The starting design is an 89-residue minibinder that rests mainly its fourth and fifth helices, with neighbouring loops, against nitrogen regulatory protein P-II from Parvibaculaceae. Every structure and binding outcome here is computed, not measured.

Target: MAIETTTCKRIELAIAKAHLRVFARVFETVGVTGWTALKTVGGAGTSGVWQEDQLTGAEDHIVVIAITDDKGADEVLAKISKLFERYPGIVSVSEAQVLRPERFAGKP

Starting binder: SRLSEEELEELKEILEELSKLKDARSARRFLRRLARTAKYRSVRRILRKAARYVRDKYWKAQVASVVVNELYDFQPNEVLDELEDIVFQ

Here is the predicted structure of the unmutated complex.
Amino acid sequence: MAIETTTCKRIELAIAKAHLRVFARVFETVGVTGWTALKTVGGAGTSGVWQEDQLTGAEDHIVVIAITDDKGADEVLAKISKLFERYPGIVSVSEAQVLRPERFAGKP
Amino acid sequence: SRLSEEELEELKEILEELSKLKDARSARRFLRRLARTAKYRSVRRILRKAARYVRDKYWKAQVASVVVNELYDFQPNEVLDELEDIVFQ
């Protein structure tokens, strides 16, 4: 019995939690509907060290994971590149073998 | 909530002045002052939240994200884009 997968692009976006709505508009504009924001417990970058259990949550960061095809990934990256001129963040893209890819792209 | 044209006009004028400031300290002081003196209560509320969030060299991003977060569900994307452009000009 063969298990079928489809090669897709996996976008990983690390940003301040407060900036999620700014970046989510990119996914909406391109039509990428399968994304998930993950909480983080802490980290470090060029701007310093941060941790989740801060009283205000102002320094909280999230990782957003999205799966899309090559065209969607190219369009998202182009728009995110423009956003990085204004908002700090890191994006990476990898290839992934995705089981039942239609479930991530089209479920309402 | 949705802002009227007059409320949006006041917010735009304030963000225009804010965009000319040089650092987070100046921006936070400006936002606190306008949070008390702006004409419309809806505008004052947004400025108060922004003043609490501004912390460092990314203060323009911090202001813009507060504005977008407060208006996301009530204003069309074109208005949000315009407000962001004003902050970052």

The binder's fourth helix lies across target Ala18, His19, Val22 and Tyr87. Its Tyr58, Tyr72 and Phe88 pack around this patch, while its acidic side chains pair with target Arg21, Arg25 and Arg86.

## Trial 1: Position 55

Is the Arg55→Trp variant going to bind worse than the starting design? Yes, it is predicted to. Arg55, in a binder loop, only grazes target Ala58, so its contacts do not explain why the variant cannot be placed reliably. The starting design remains the current lead.

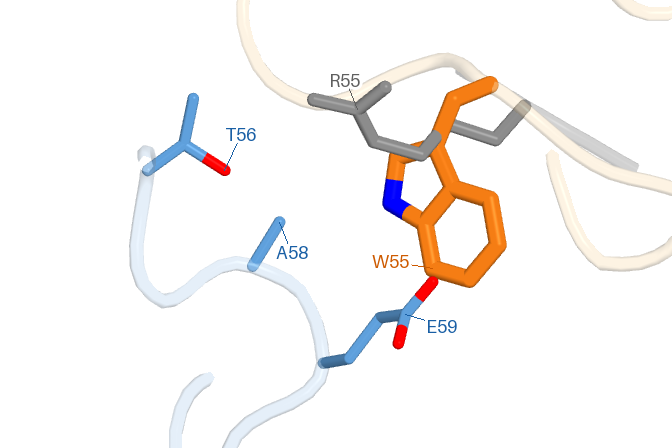
Arg55→Trp near target Thr56, Ala58 and Glu59, with the old side chain gray, the new one orange and target residues blue. Dashes in these pictures mark polar contacts in a single prediction; only those that persist from model to model count as bonds in the text.

## Trial 2: Position 58

What does Tyr58→Met do to affinity? It lowers the predicted affinity. The binder's loop tyrosine lies against target Pro88, and with methionine the docking becomes uncertain. A flat ring probably suits proline better than a flexible chain does.

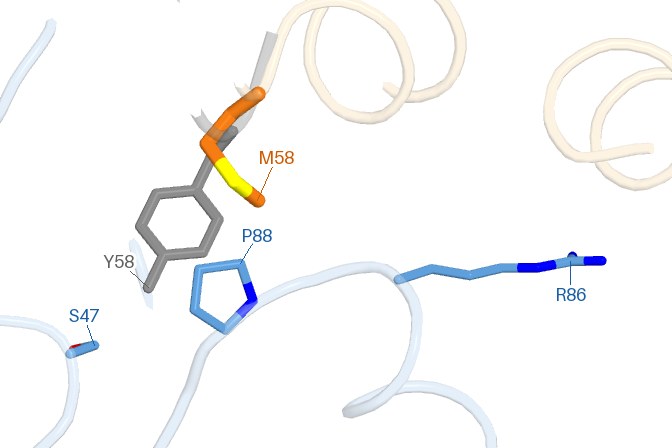
Tyr58→Met near target Ser47, Arg86 and Pro88.

## Trial 3: Position 65

Is Ser65→Asn bad news for binding? Yes, very bad news in the prediction. Ser65, on the binder's fourth helix, sits against target His19. Asparagine is also polar but longer, and since no convincing complex emerges, room may be limited.

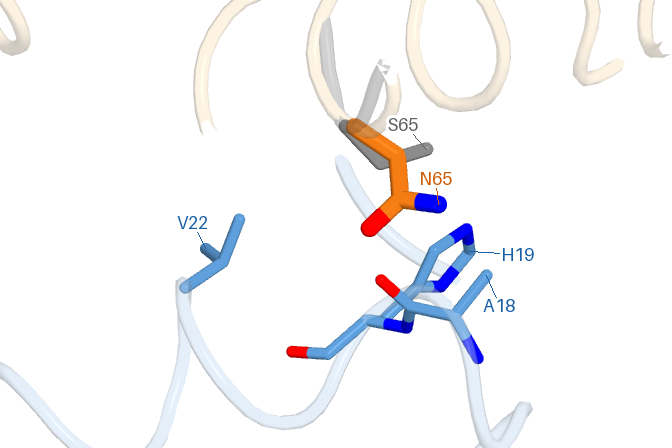
Ser65→Asn overlaid on the earlier pose, with target Ala18, His19 and Val22.

## Trial 4: Position 64

Will Ala64→Trp make the design bind worse? Yes, modelled binding is weaker. This fourth-helix alanine tucks its methyl group against target Tyr87. The variant has no clear placement, perhaps because the bulky indole crowds that tyrosine.

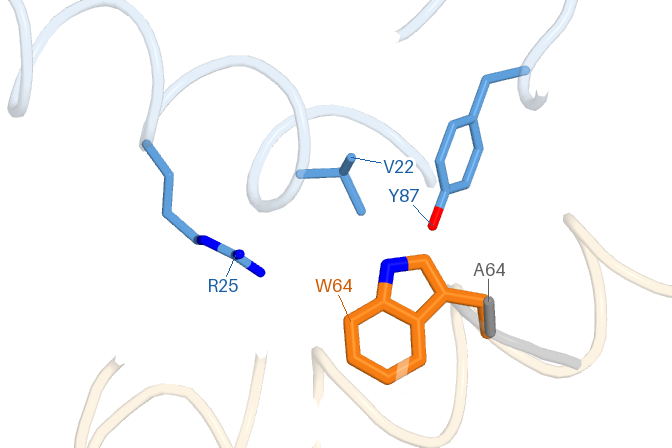
Ala64→Trp overlaid on the earlier pose, with target Val22, Arg25 and Tyr87.

## Trial 5: Position 88

How does Phe88→Ile change affinity? Predicted affinity falls sharply. Phe88, on the binder's fifth helix, covers target Arg86 and Tyr87. Isoleucine is hydrophobic too, yet gives no dependable fit, suggesting that the ring's shape and reach matter.

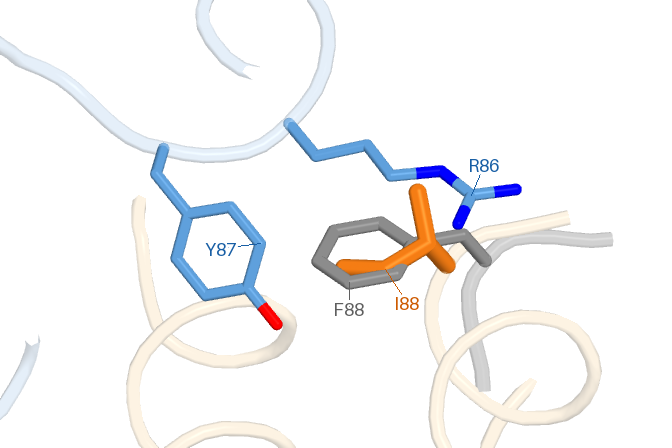
Phe88→Ile overlaid on the earlier pose, with target Arg86 and Tyr87.

## Trial 6: Positions 65 and 77

Does Ser65→Tyr + Asn77→Tyr spell trouble? Yes, predicted binding is far worse. Binder Ser65 meets target His19, while fifth-helix Asn77 brushes target Arg25. With both tyrosines, the arrangement is unresolved. Crowding at position 65 would fit the asparagine result, though neither mutation is isolated.

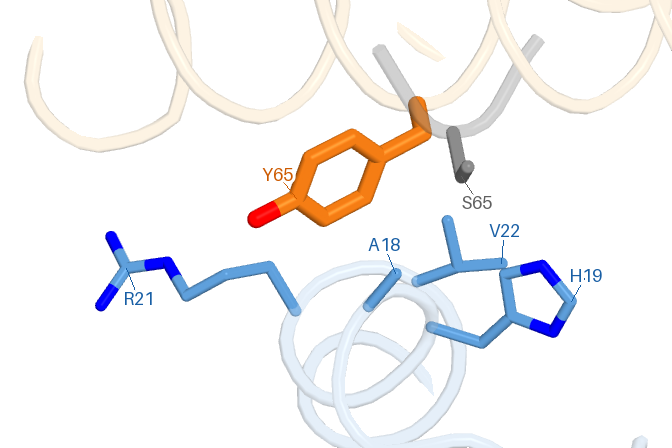
Ser65→Tyr near target Ala18, His19, Arg21 and Val22.

## Trial 7: Positions 53 and 81

Is the Tyr53→Met + Asp81→Val variant going to bind worse? No, it is predicted to bind better, and it becomes the current lead.

On the binder's third helix, Tyr53 packs against target Ala18 and Ala58, which methionine only skims. On the fifth, valine gives up the aspartate's salt bridge to target Arg25 for a light touch. These thinner contacts do not explain the gain, and neither mutation can be credited alone.

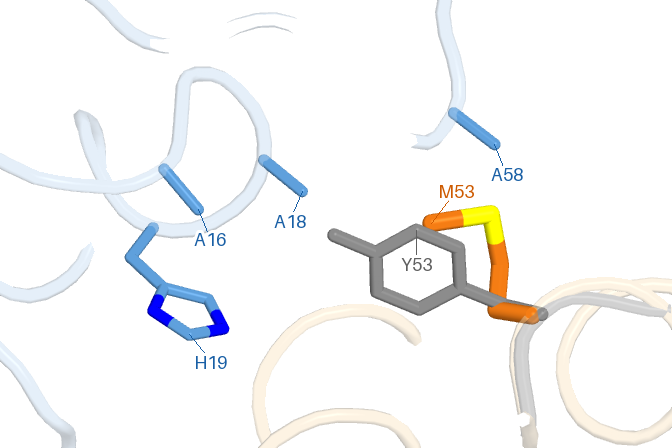
Tyr53→Met near target Ala16, Ala18, His19 and Ala58.

## Trial 8: Positions 72 and 85

What does Tyr72→Glu + Asp85→Glu do to affinity? It greatly lowers the computed affinity. The binder's loop Tyr72 lies against target Arg21 and Arg25 and hydrogen-bonds to Glu28, while fifth-helix Asp85 pairs with target Arg86.

The variant finds no settled position. Glutamate at 72 might seem to suit the arginines, but it removes the ring and could repel target Glu28. The longer acid at 85 may also contribute.

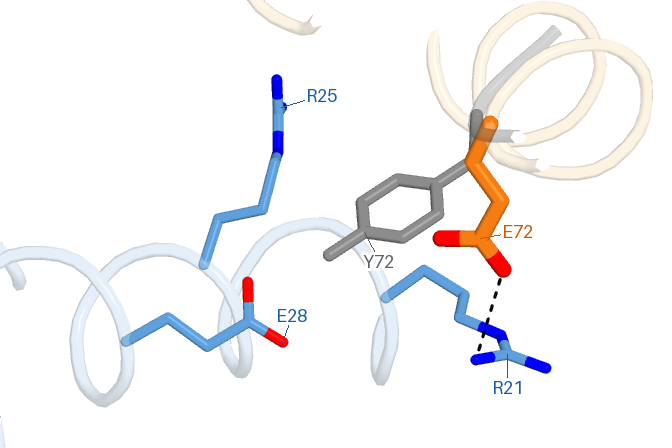
Tyr72→Glu near target Arg21, Arg25 and Glu28.

## Trial 9: Positions 58, 69, 84 and 85

Is Tyr58→Val + Asn69→Asp + Glu84→Asp + Asp85→Gln bad news? Yes, expected binding is much weaker, with no trustworthy complex. Valine removes the ring beside target Pro88, and Asp69 cannot donate a hydrogen bond to the target's Ala18 backbone as asparagine can. Asp84 shortens the acid that reaches target Arg25 and Tyr87, and Gln85 lacks the charge that pairs with target Arg86. Any of these could matter.

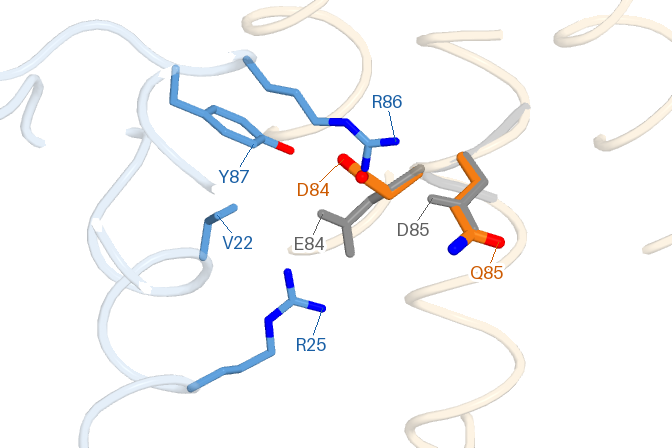
Glu84→Asp + Asp85→Gln overlaid on the earlier pose, with target Val22, Arg25, Arg86 and Tyr87.

## Trial 10: Position 61

Will the Ala61→Gly variant bind worse? Yes, far worse by prediction. Ala61, on the binder's fourth helix, touches target Tyr87, and the variant's placement is doubtful. Glycine removes a packing methyl and tends to loosen helices, apparently without compensation in this sequence.

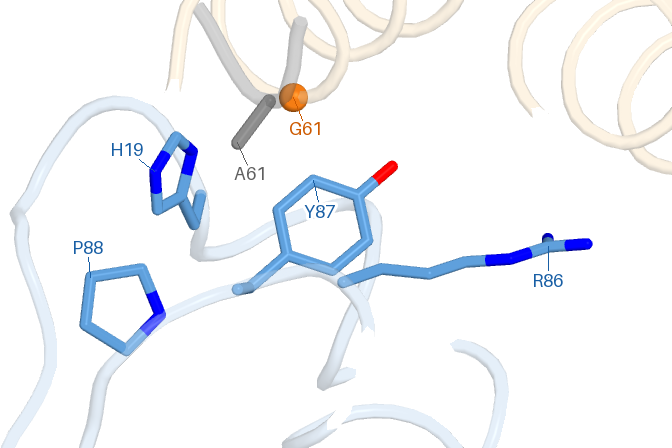
Ala61→Gly near target His19, Arg86, Tyr87 and Pro88.

## Trial 11: Positions 49, 53, 57 and 88

Where does Lys49→Ile + Met53→Glu + Lys57→Glu + Phe88→Asn take affinity? Steeply down in the model, with no reliable docking. Neither binder lysine has a steady target contact, and Met53 only skims target Ala18 and Ala58. Replacing the ring over target Arg86 and Tyr87 with a small amide is a plausible cause, although the other mutations may share the blame.

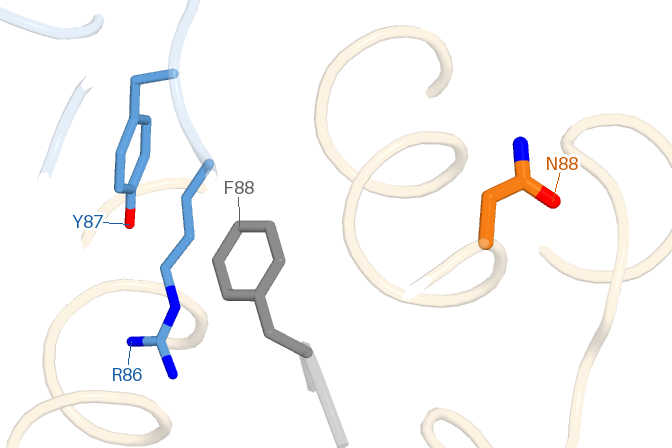
Phe88→Asn overlaid on the earlier pose, with target Arg86 and Tyr87.

## Trial 12: Positions 58, 61, 66 and 84

Is Tyr58→Phe + Ala61→Gly + Val66→Ala + Glu84→Met bad news? No, it is very good news for predicted binding, and all four mutations enter the current lead.

Binder Phe58 keeps the contact with target Pro88 and adds Arg86 and Tyr87. Gly61 replaces packing against target Tyr87 with a backbone hydrogen bond to it. Met84 trades polar links with target Arg25 and Tyr87 for hydrophobic contact with Val22. Binder position 66 has no steady contact before or after.

Elsewhere, binder Ser65 gains a hydrogen bond to target His19, and binder Lys60 presses against target Arg86 despite their like charges. Binder Ala64 loses its packing with target Tyr87, and binder Asp85 its salt bridge to target Arg86.

Ala61→Gly alone is strongly unfavorable, so context matters. Its companions may let target Tyr87 settle against the exposed backbone, but no single mutation earns the credit.

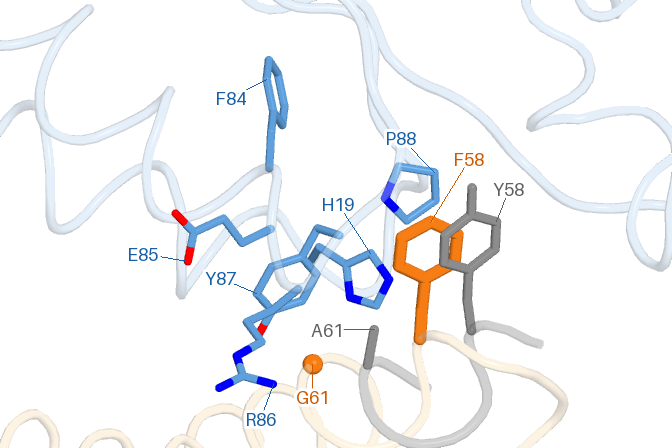
Tyr58→Phe + Ala61→Gly near target His19, Arg86, Tyr87 and Pro88.

## Trial 13: Position 81

Is the Val81→Asp variant going to bind worse? No, it is predicted to bind better and becomes the current lead. Binder Val81 now has no steady contact, whereas aspartate restores the salt bridge to target Arg25. That pairing probably outweighs the loss of binder Asn77's packing and hydrogen bond with the same arginine. Binder Lys60 also stops packing against target Arg86.

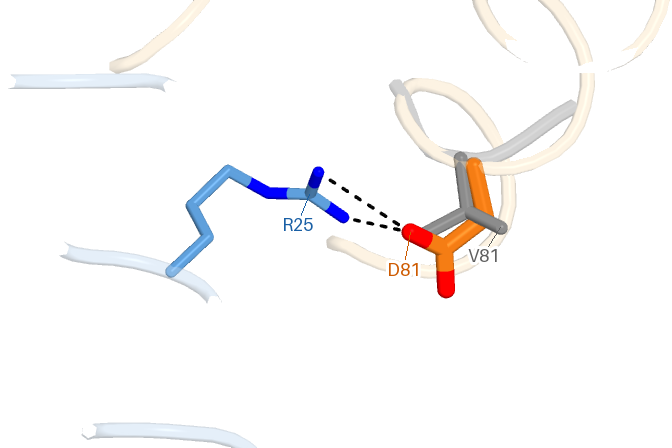
Val81→Asp beside target Arg25.

## Trial 14: Positions 55, 58, 81 and 88

What does Arg55→Gln + Phe58→Leu + Asp81→Leu + Phe88→Val do to affinity? It cuts predicted affinity severely, leaving the complex ill defined. The mutations remove the charges that pair binder Arg55 with target Glu59 and binder Asp81 with target Arg25. They also remove both rings around target Arg86 and Tyr87. The individual costs cannot be separated.

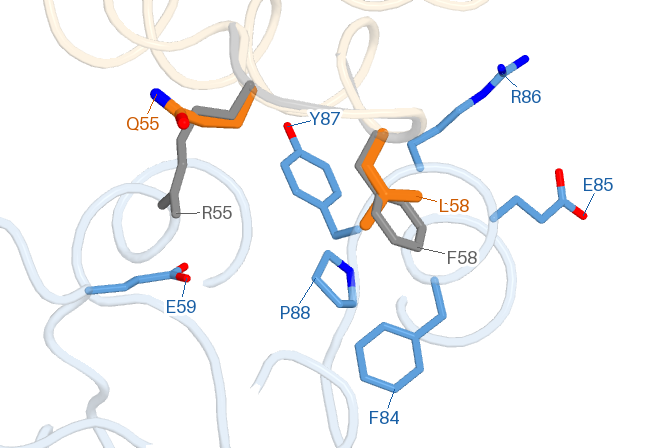
Phe58→Leu + Arg55→Gln overlaid on the earlier pose, with target Glu59, Arg86, Tyr87 and Pro88.

## Trial 15: Position 65

Is Ser65→Ala bad news for binding? Yes, the predicted loss is large. Binder Ser65 now hydrogen-bonds to target His19 and Tyr87, whereas alanine merely brushes them, along with Ala18 and Val22. Only a hydroxyl is removed, so small size alone appears insufficient.

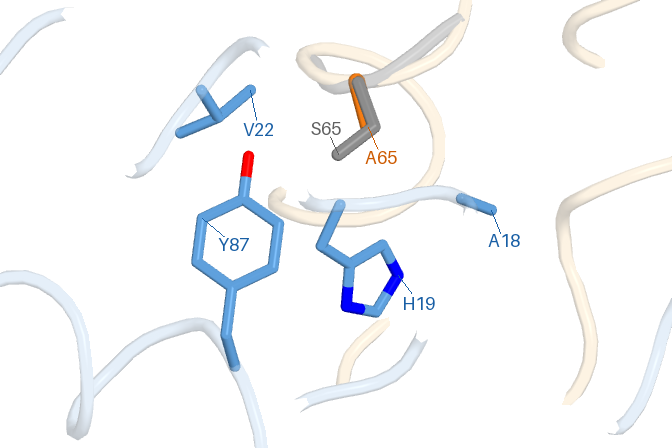
Ser65→Ala near target Ala18, His19, Val22 and Tyr87.

## Trial 16: Position 64

Will the Ala64→Asp variant bind worse? Yes, computed binding is far weaker. Binder Ala64 lightly touches target Val22 and Tyr87, and aspartate yields no credible placement. Burying a charge there is probably costly. Together with the tryptophan result, this suggests a small, nonpolar space.

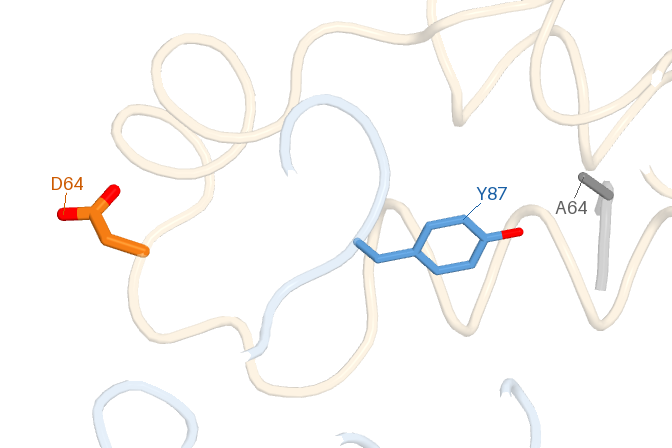
Ala64→Asp overlaid on the earlier pose, with target Tyr87.

## What the predictions favor

The best design comes from trial 13 and is predicted to bind far better than the start, with a confidently modelled interface. It carries Tyr53→Met + Tyr58→Phe + Ala61→Gly + Val66→Ala + Glu84→Met, with Asp81 restored.

Final binder: SRLSEEELEELKEILEELSKLKDARSARRFLRRLARTAKYRSVRRILRKAARMVRDKFWKGQVASAVVNELYDFQPNEVLDELMDIVFQ

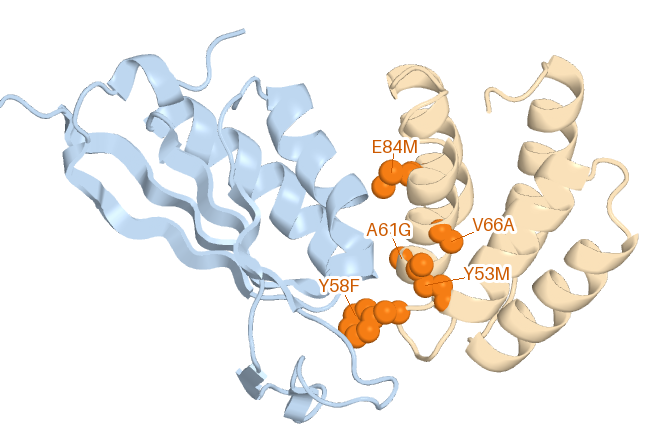
The final complex, with the target pale blue, the binder pale orange and side chains that differ from the start as orange spheres.

The predictions favor aromatic rings at binder positions 58 and 88, around the target's Arg86–Pro88 stretch. Along the fourth helix they favor small residues: alanine at 64, serine at 65 for its hydrogen bonds, and glycine at 61 only with its accompanying mutations. Binder Met53 and Met84 offer hydrophobic contact to target Ala18 and Val22, though neither is tested alone.

An acid at binder position 81 suits target Arg25. With less direct support, the predictions also favor keeping binder Tyr72 against target Arg21 and Arg25, binder Asn69 at the target's Ala18 backbone, and binder Arg55 beside target Glu59. They argue against bulk or negative charge at 64, enlarging Ser65 or removing its hydroxyl, and replacing the rings at 58 and 88 with nonaromatic side chains.